Side-chain replacements in a minibinder against a DUF3572 protein

The target is a DUF3572 domain-containing protein from Hyphomicrobiales. Its site is mostly helical, with nonpolar side chains flanked by charged ones.

Target sequence: MQKRPEMQKIAAADPQEVAIAILGWLANEPDMLGRFLALSGVAPIDLRAHMADPGFQAGLLDFVMQDEPSLMTFCEVSGFAPEAVAAAWNKLSGPGLASGEY

The starting binder, 79 residues long: MSPDERREARLRRIIERARRFAREQGLPLPARVLEALGVADAIVDYIARKHPRLGGVIDRALDRAEEVVSEYIEAVRRQ

Predicted complex (target, then binder):
């Protein structure tokens, strides 16, 4: 079944938009949400303070990008094309960030 | 009242309901409740006014937080 044309025109989004959408998606994935928070070391009460941190945003993208089924499910729910998510990931945590730390 | 202000007010009501009930029970909020509230709080705070295409994300996070609080209250009352 074809989607409306607007769904196929998802512009490349600001990496912050993608990261926040991932967090919103995790709200309905309680086991994964708990795992993400444990891995990041961020308590729920502190989430607000970390949302603007590029490292935290990169962590959200890393979490989704590690698992293709998760990436595909997130894209279906959010309406972002997988390419847009990968581009956001590259901006925050891809080869430039990860490989250039020193 | 703007949609963002309505969402902020809704979030405050959800939090207050959970806090009030936990206080009445004399127990801290469960981890799953704190996690759902934390996510909704972060999302409402950061993106509500700046990212209109994400309004659905905000609404779903608020719906989930309310659902989790309601389930917690019901579970305690039935025990």

The binder's second helix lies across target I20, L23, L33, L37, P44, L47 and M51, with salt bridges to target D31 and R48. The following loop and third helix reach target E17, A27 and N28. Every binding outcome here comes from scoring a predicted structure, so neither structures nor outcomes are measured. Each trial makes a replacement in the baseline, the best binder so far.

Trial 1 changes A to G at position 42 and is predicted to be neutral. Alanine rests against target L47 and M51, whereas glycine only grazes R48 and M51. Binder Y46 gains a hydrogen bond to target Q57, perhaps offsetting the lost packing. The baseline stays.

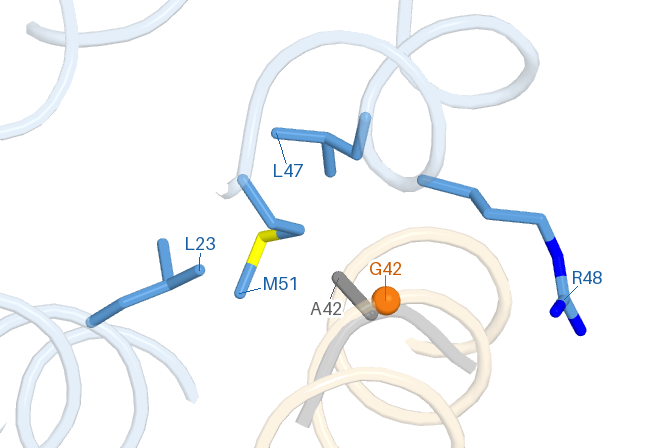
A to G at position 42 near target L47, R48 and M51, with the old side chain gray, the new orange and target residues blue. In every panel, a dashed line is a polar contact in that particular model; some don't hold up in repeat predictions, and the text doesn't count them.

In trial 2, I to Q at position 47, the predicted effect is positive. Isoleucine touches target I20, glutamine has no steady partner, and binder Y46 loses target A52, so the contacts do not explain the gain. Q47 enters the baseline.

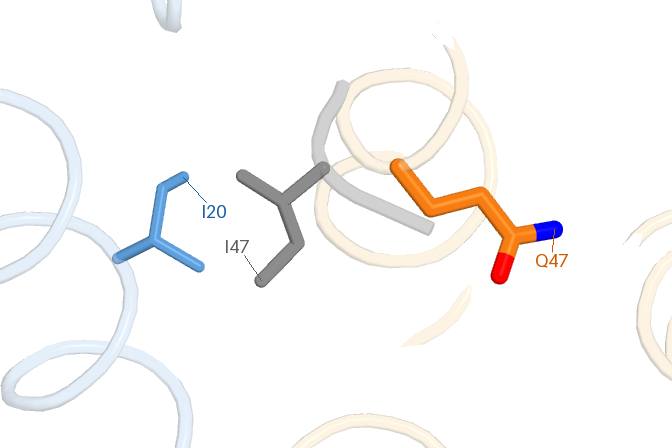
I to Q at position 47, with target I20.

Trial 3, A to E at position 42, is computed to be unfavorable. Glutamate trades target L47 for L23, M51 and a salt bridge with R48, while binder D41, I43 and Y46 each lose some packing. Fitting a charge among nonpolar residues probably costs more than the bridge returns.

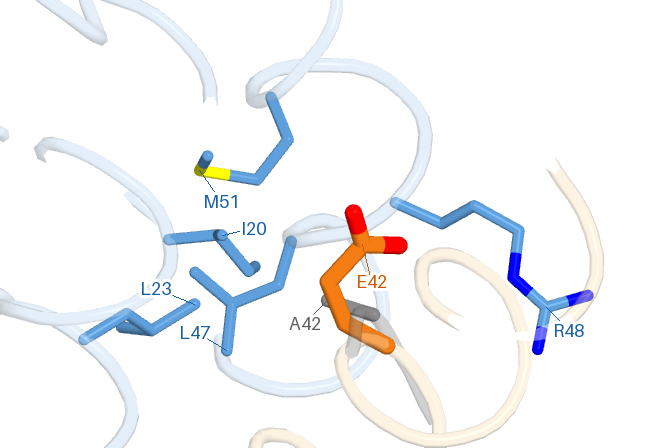
A to E at position 42, with target L23, L47, R48 and M51.

Trial 4 changes G to D at position 38, and a weaker binder is expected. Glycine skims target P44 and L47; aspartate meets P44 and I45, hydrogen bonding to the latter's backbone. Binder L34, E35 and D41 all lose packing, suggesting that the added side chain unseats the helix.

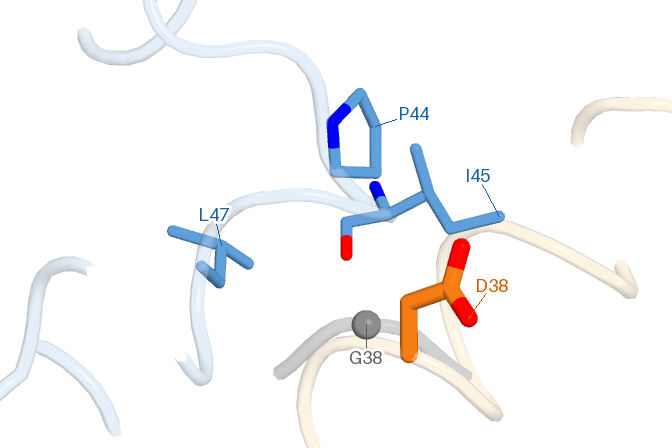
G to D at position 38, with target P44, I45 and L47.

Trial 5, E to M at position 35, is about level by the score. Methionine keeps target L37 and exchanges P44 for L33, while binder R32 and Y46 lose some packing. The greasier side chain seems to offer no net advantage, and E35 stays.

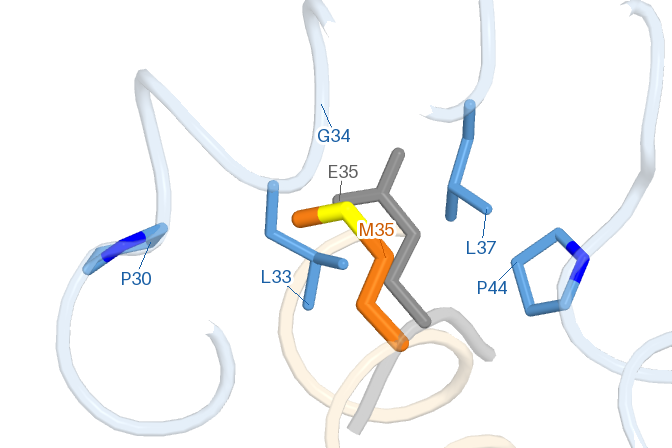
E to M at position 35, with target L33, L37 and P44.

Trial 6 makes A to G at position 42 with Q47 present, and is predicted to be beneficial. Packing against target L47 gives way to slight contact with R48 and M51. Binder Y46 regains target A52, though contacts with target Q16, A27 and R48 drop away elsewhere. Glycine usually destabilizes a helix, but here it may let the helix settle better. The contrast with trial 1 suggests that this depends on the surrounding sequence. G42 is carried forward.

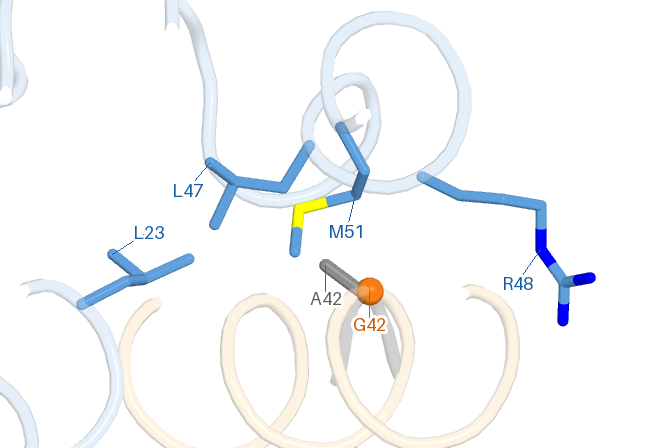
A to G at position 42, with target L23, L47, R48 and M51.

For trial 7, A to E at position 31, the predicted effect is negligible. Alanine has no stable contact and glutamate merely brushes target P44, as might be expected at the rim of an interface. The baseline is unchanged.

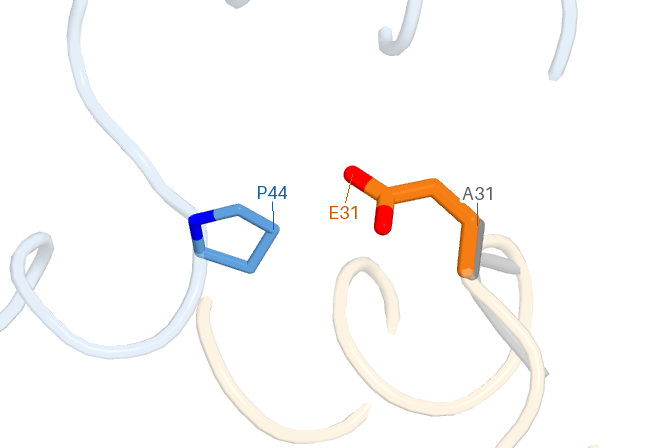
A to E at position 31, with target P44.

Trial 8, G to F at position 42, is far inferior by the score. Where glycine hardly reaches the target, the ring presses on target L23, L47 and M51, and binder Y46 loses target A52. These partners suit phenylalanine chemically, so its bulk is the likely problem.

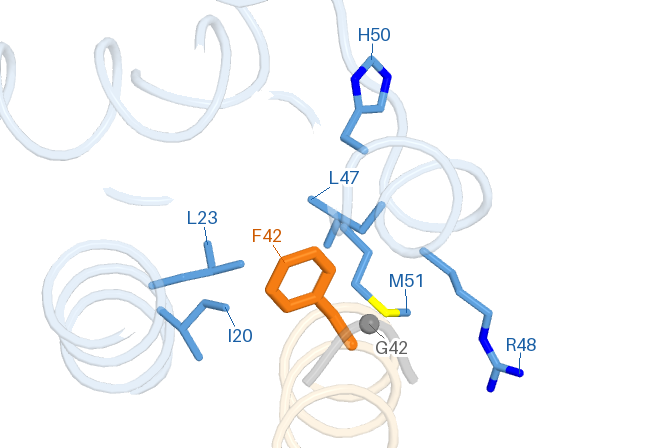
G to F at position 42, with target L23, L47 and M51.

Trial 9 changes E to F at position 35 and is computed to be strongly unfavorable. Phenylalanine retains target L37 and P44 and adds L33 and G34. Since flexible methionine is tolerated, the rigid ring is a likelier cause than the lost charge.

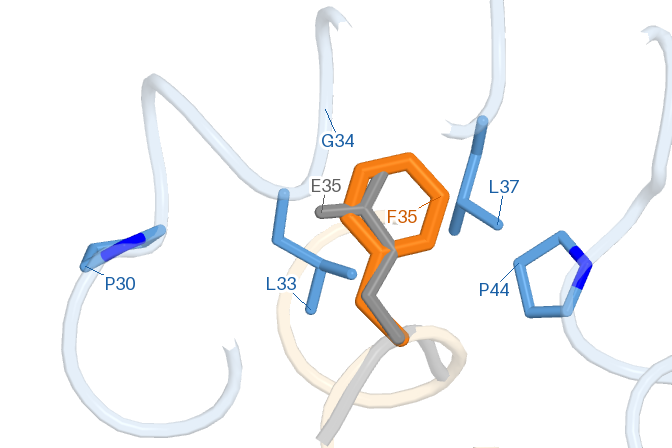
E to F at position 35, with target L33, G34, L37 and P44.

With I to Y at position 43, the trial 10 design is expected to be a much weaker binder. Tyrosine keeps target I20 and L23, adds G24 and M51, and hydrogen bonds to the target backbone. However, binder L54, V57 and R64 lose target E17, A21 and N28, respectively. The large ring may lever the loop and third helix away.

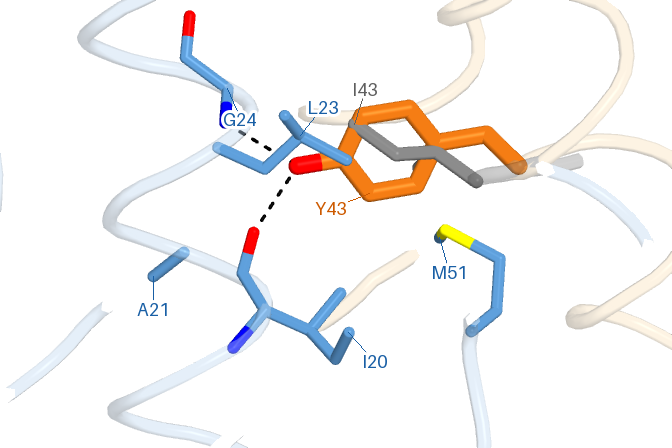
I to Y at position 43, with target I20, L23, G24 and M51.

In trial 11, H to N at position 51, the predicted effect is negative. This loop histidine lightly touches target D14 and E17, while asparagine lies against E17 and hydrogen bonds to it. The contacts leave the loss unexplained, although exposed hydrogen bonds often earn little because water competes for them.

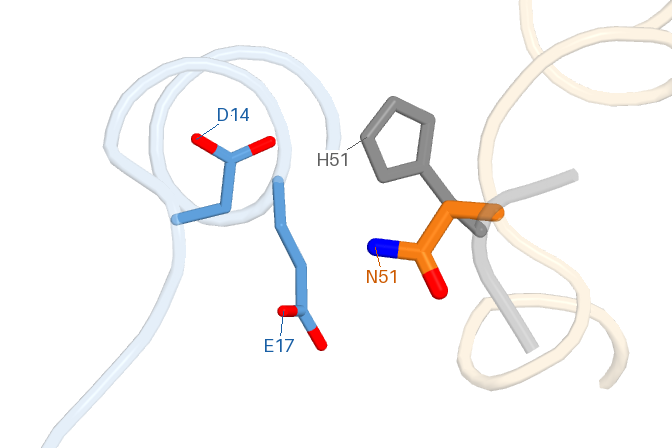
H to N at position 51, with target D14 and E17.

Trial 12, V to M at position 39, is predicted to be highly deleterious. Valine sits against target L23 and L33. Methionine extends to L26 and A27 as well, and binder R64 loses target N28. The longer chain probably overfills a space that valine already fits.

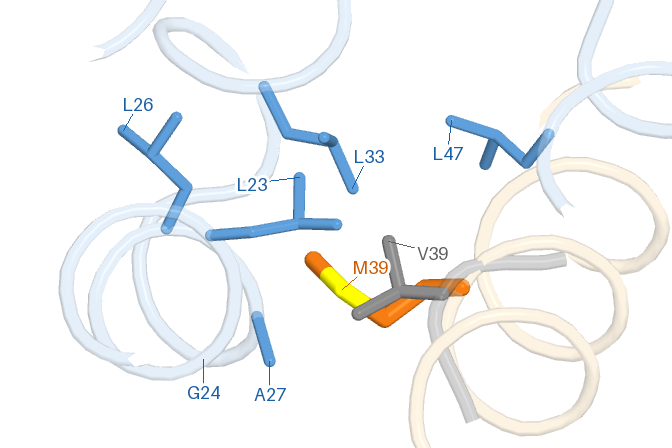
V to M at position 39, with target L23, L26, A27 and L33.

Trial 13 changes Y to F at position 46 and is computed to be neutral. Both rings cover target I20, M51 and A52, and phenylalanine also reaches Q16. In this baseline the hydroxyl appears dispensable, but Y46 stays.

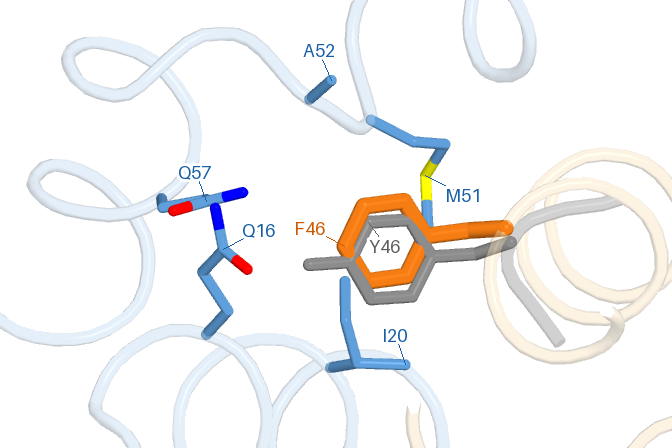
Y to F at position 46, with target Q16, I20, M51 and A52.

Trial 14, V to I at position 39, is inferior by the score. Isoleucine preserves the contacts with target L23 and L33 and adds A27. Even one extra carbon seems to crowd this spot, in agreement with the larger penalty for methionine.

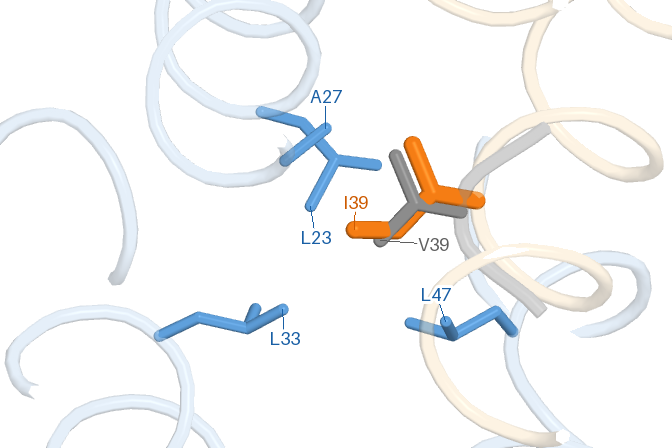
V to I at position 39, with target L23, A27 and L33.

Trial 15 changes L to Y at position 34, and weaker binding is expected. Either side chain leans on target P44, so the contacts give no clear reason. The larger, more polar tyrosine finds no additional partner.

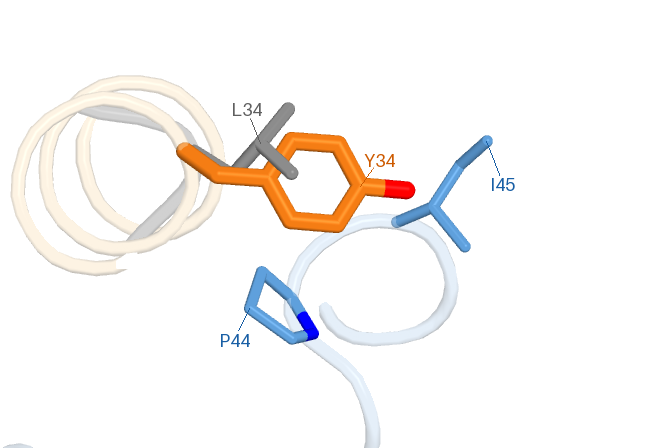
L to Y at position 34, with target P44 and I45.

In trial 16, V to F at position 57 is computed to be unfavorable. Valine, on the third helix, meets target A21; phenylalanine spreads to G24 and S78 too. Small target residues allow a helix to approach closely, and a ring may hinder that approach.

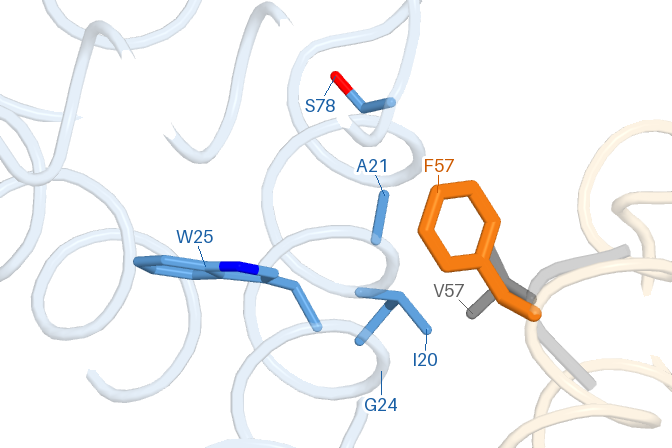
V to F at position 57, with target A21, G24 and S78.

Trial 17, I to A at position 58, is far superior by the score. Neither residue makes steady contact with the target. Elsewhere, binder Y46 gains a hydrogen bond to target Q57, and binder R49 comes near the like-charged target R48. The benefit is presumably indirect, perhaps a shift in how the third helix sits within the binder. A58 joins the baseline.

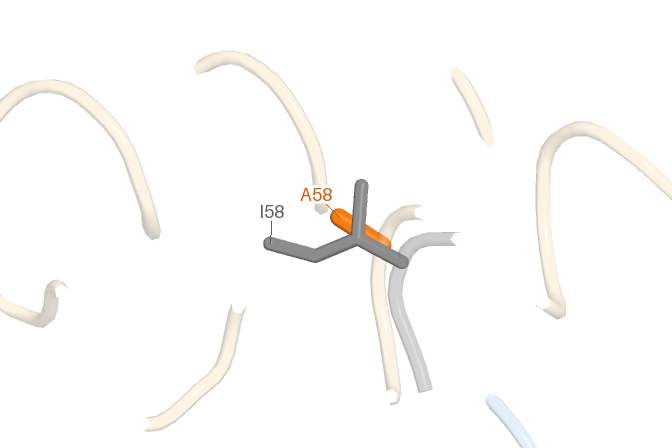
I to A at position 58, with no target residue near enough to draw.

For trial 18, G to V at position 42, the predicted effect is strongly negative. Valine turns glycine's glancing contacts into packing against target L23, L47, R48 and M51. Binder I43 loses target L23, and binder Y46 loses target A52 and Q57. As with glutamate and phenylalanine, bulk here appears to displace useful neighbors.

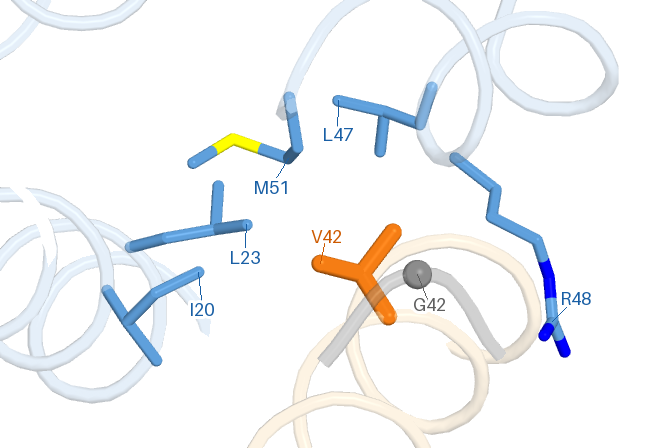
G to V at position 42, with target L23, L47, R48 and M51.

The best design is that of trial 17, which carries G42, Q47 and A58 and is expected to be a much stronger binder than the start.

Its sequence: MSPDERREARLRRIIERARRFAREQGLPLPARVLEALGVADGIVDYQARKHPRLGGVADRALDRAEEVVSEYIEAVRRQ

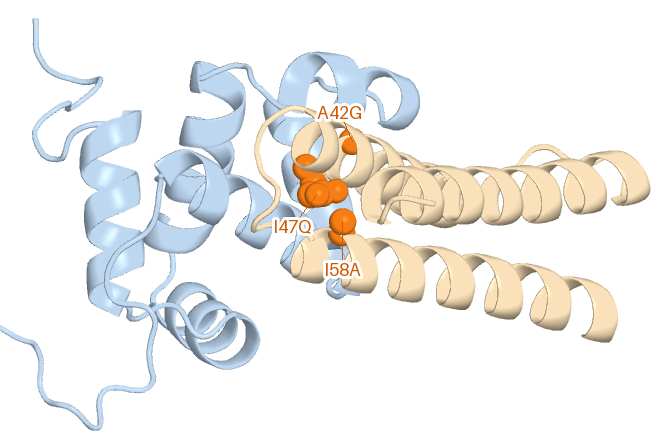
The final complex, with the target pale blue, the binder pale orange and side chains that differ from the start as orange spheres.

The predictions favor a helix laid closely along the target's nonpolar surface. In the confidently modelled final interface, compact binder V39 meets target L23 and L33, aliphatic I43 meets target I20 and L23, and an aromatic ring at 46 covers target I20, M51 and A52. Leucine at binder position 34 and a flexible chain at 35 suit the patch around target L37 and P44. At the edges, binder R32 pairs with target D31, binder D41 and D45 with target R48, and binder R53 with target D14 and E17. Binder L54, V57 and R64 extend the interface along the loop and third helix.

The predictions also favor glycine at binder position 38, glycine at 42 alongside glutamine at 47, histidine over asparagine at 51, and alanine at 58. They disfavor acids at 38 and 42, larger side chains at 39 and 42, and the aromatic replacements tried at 34, 35, 43 and 57. On this surface, added contact at one position often comes at the expense of its neighbors.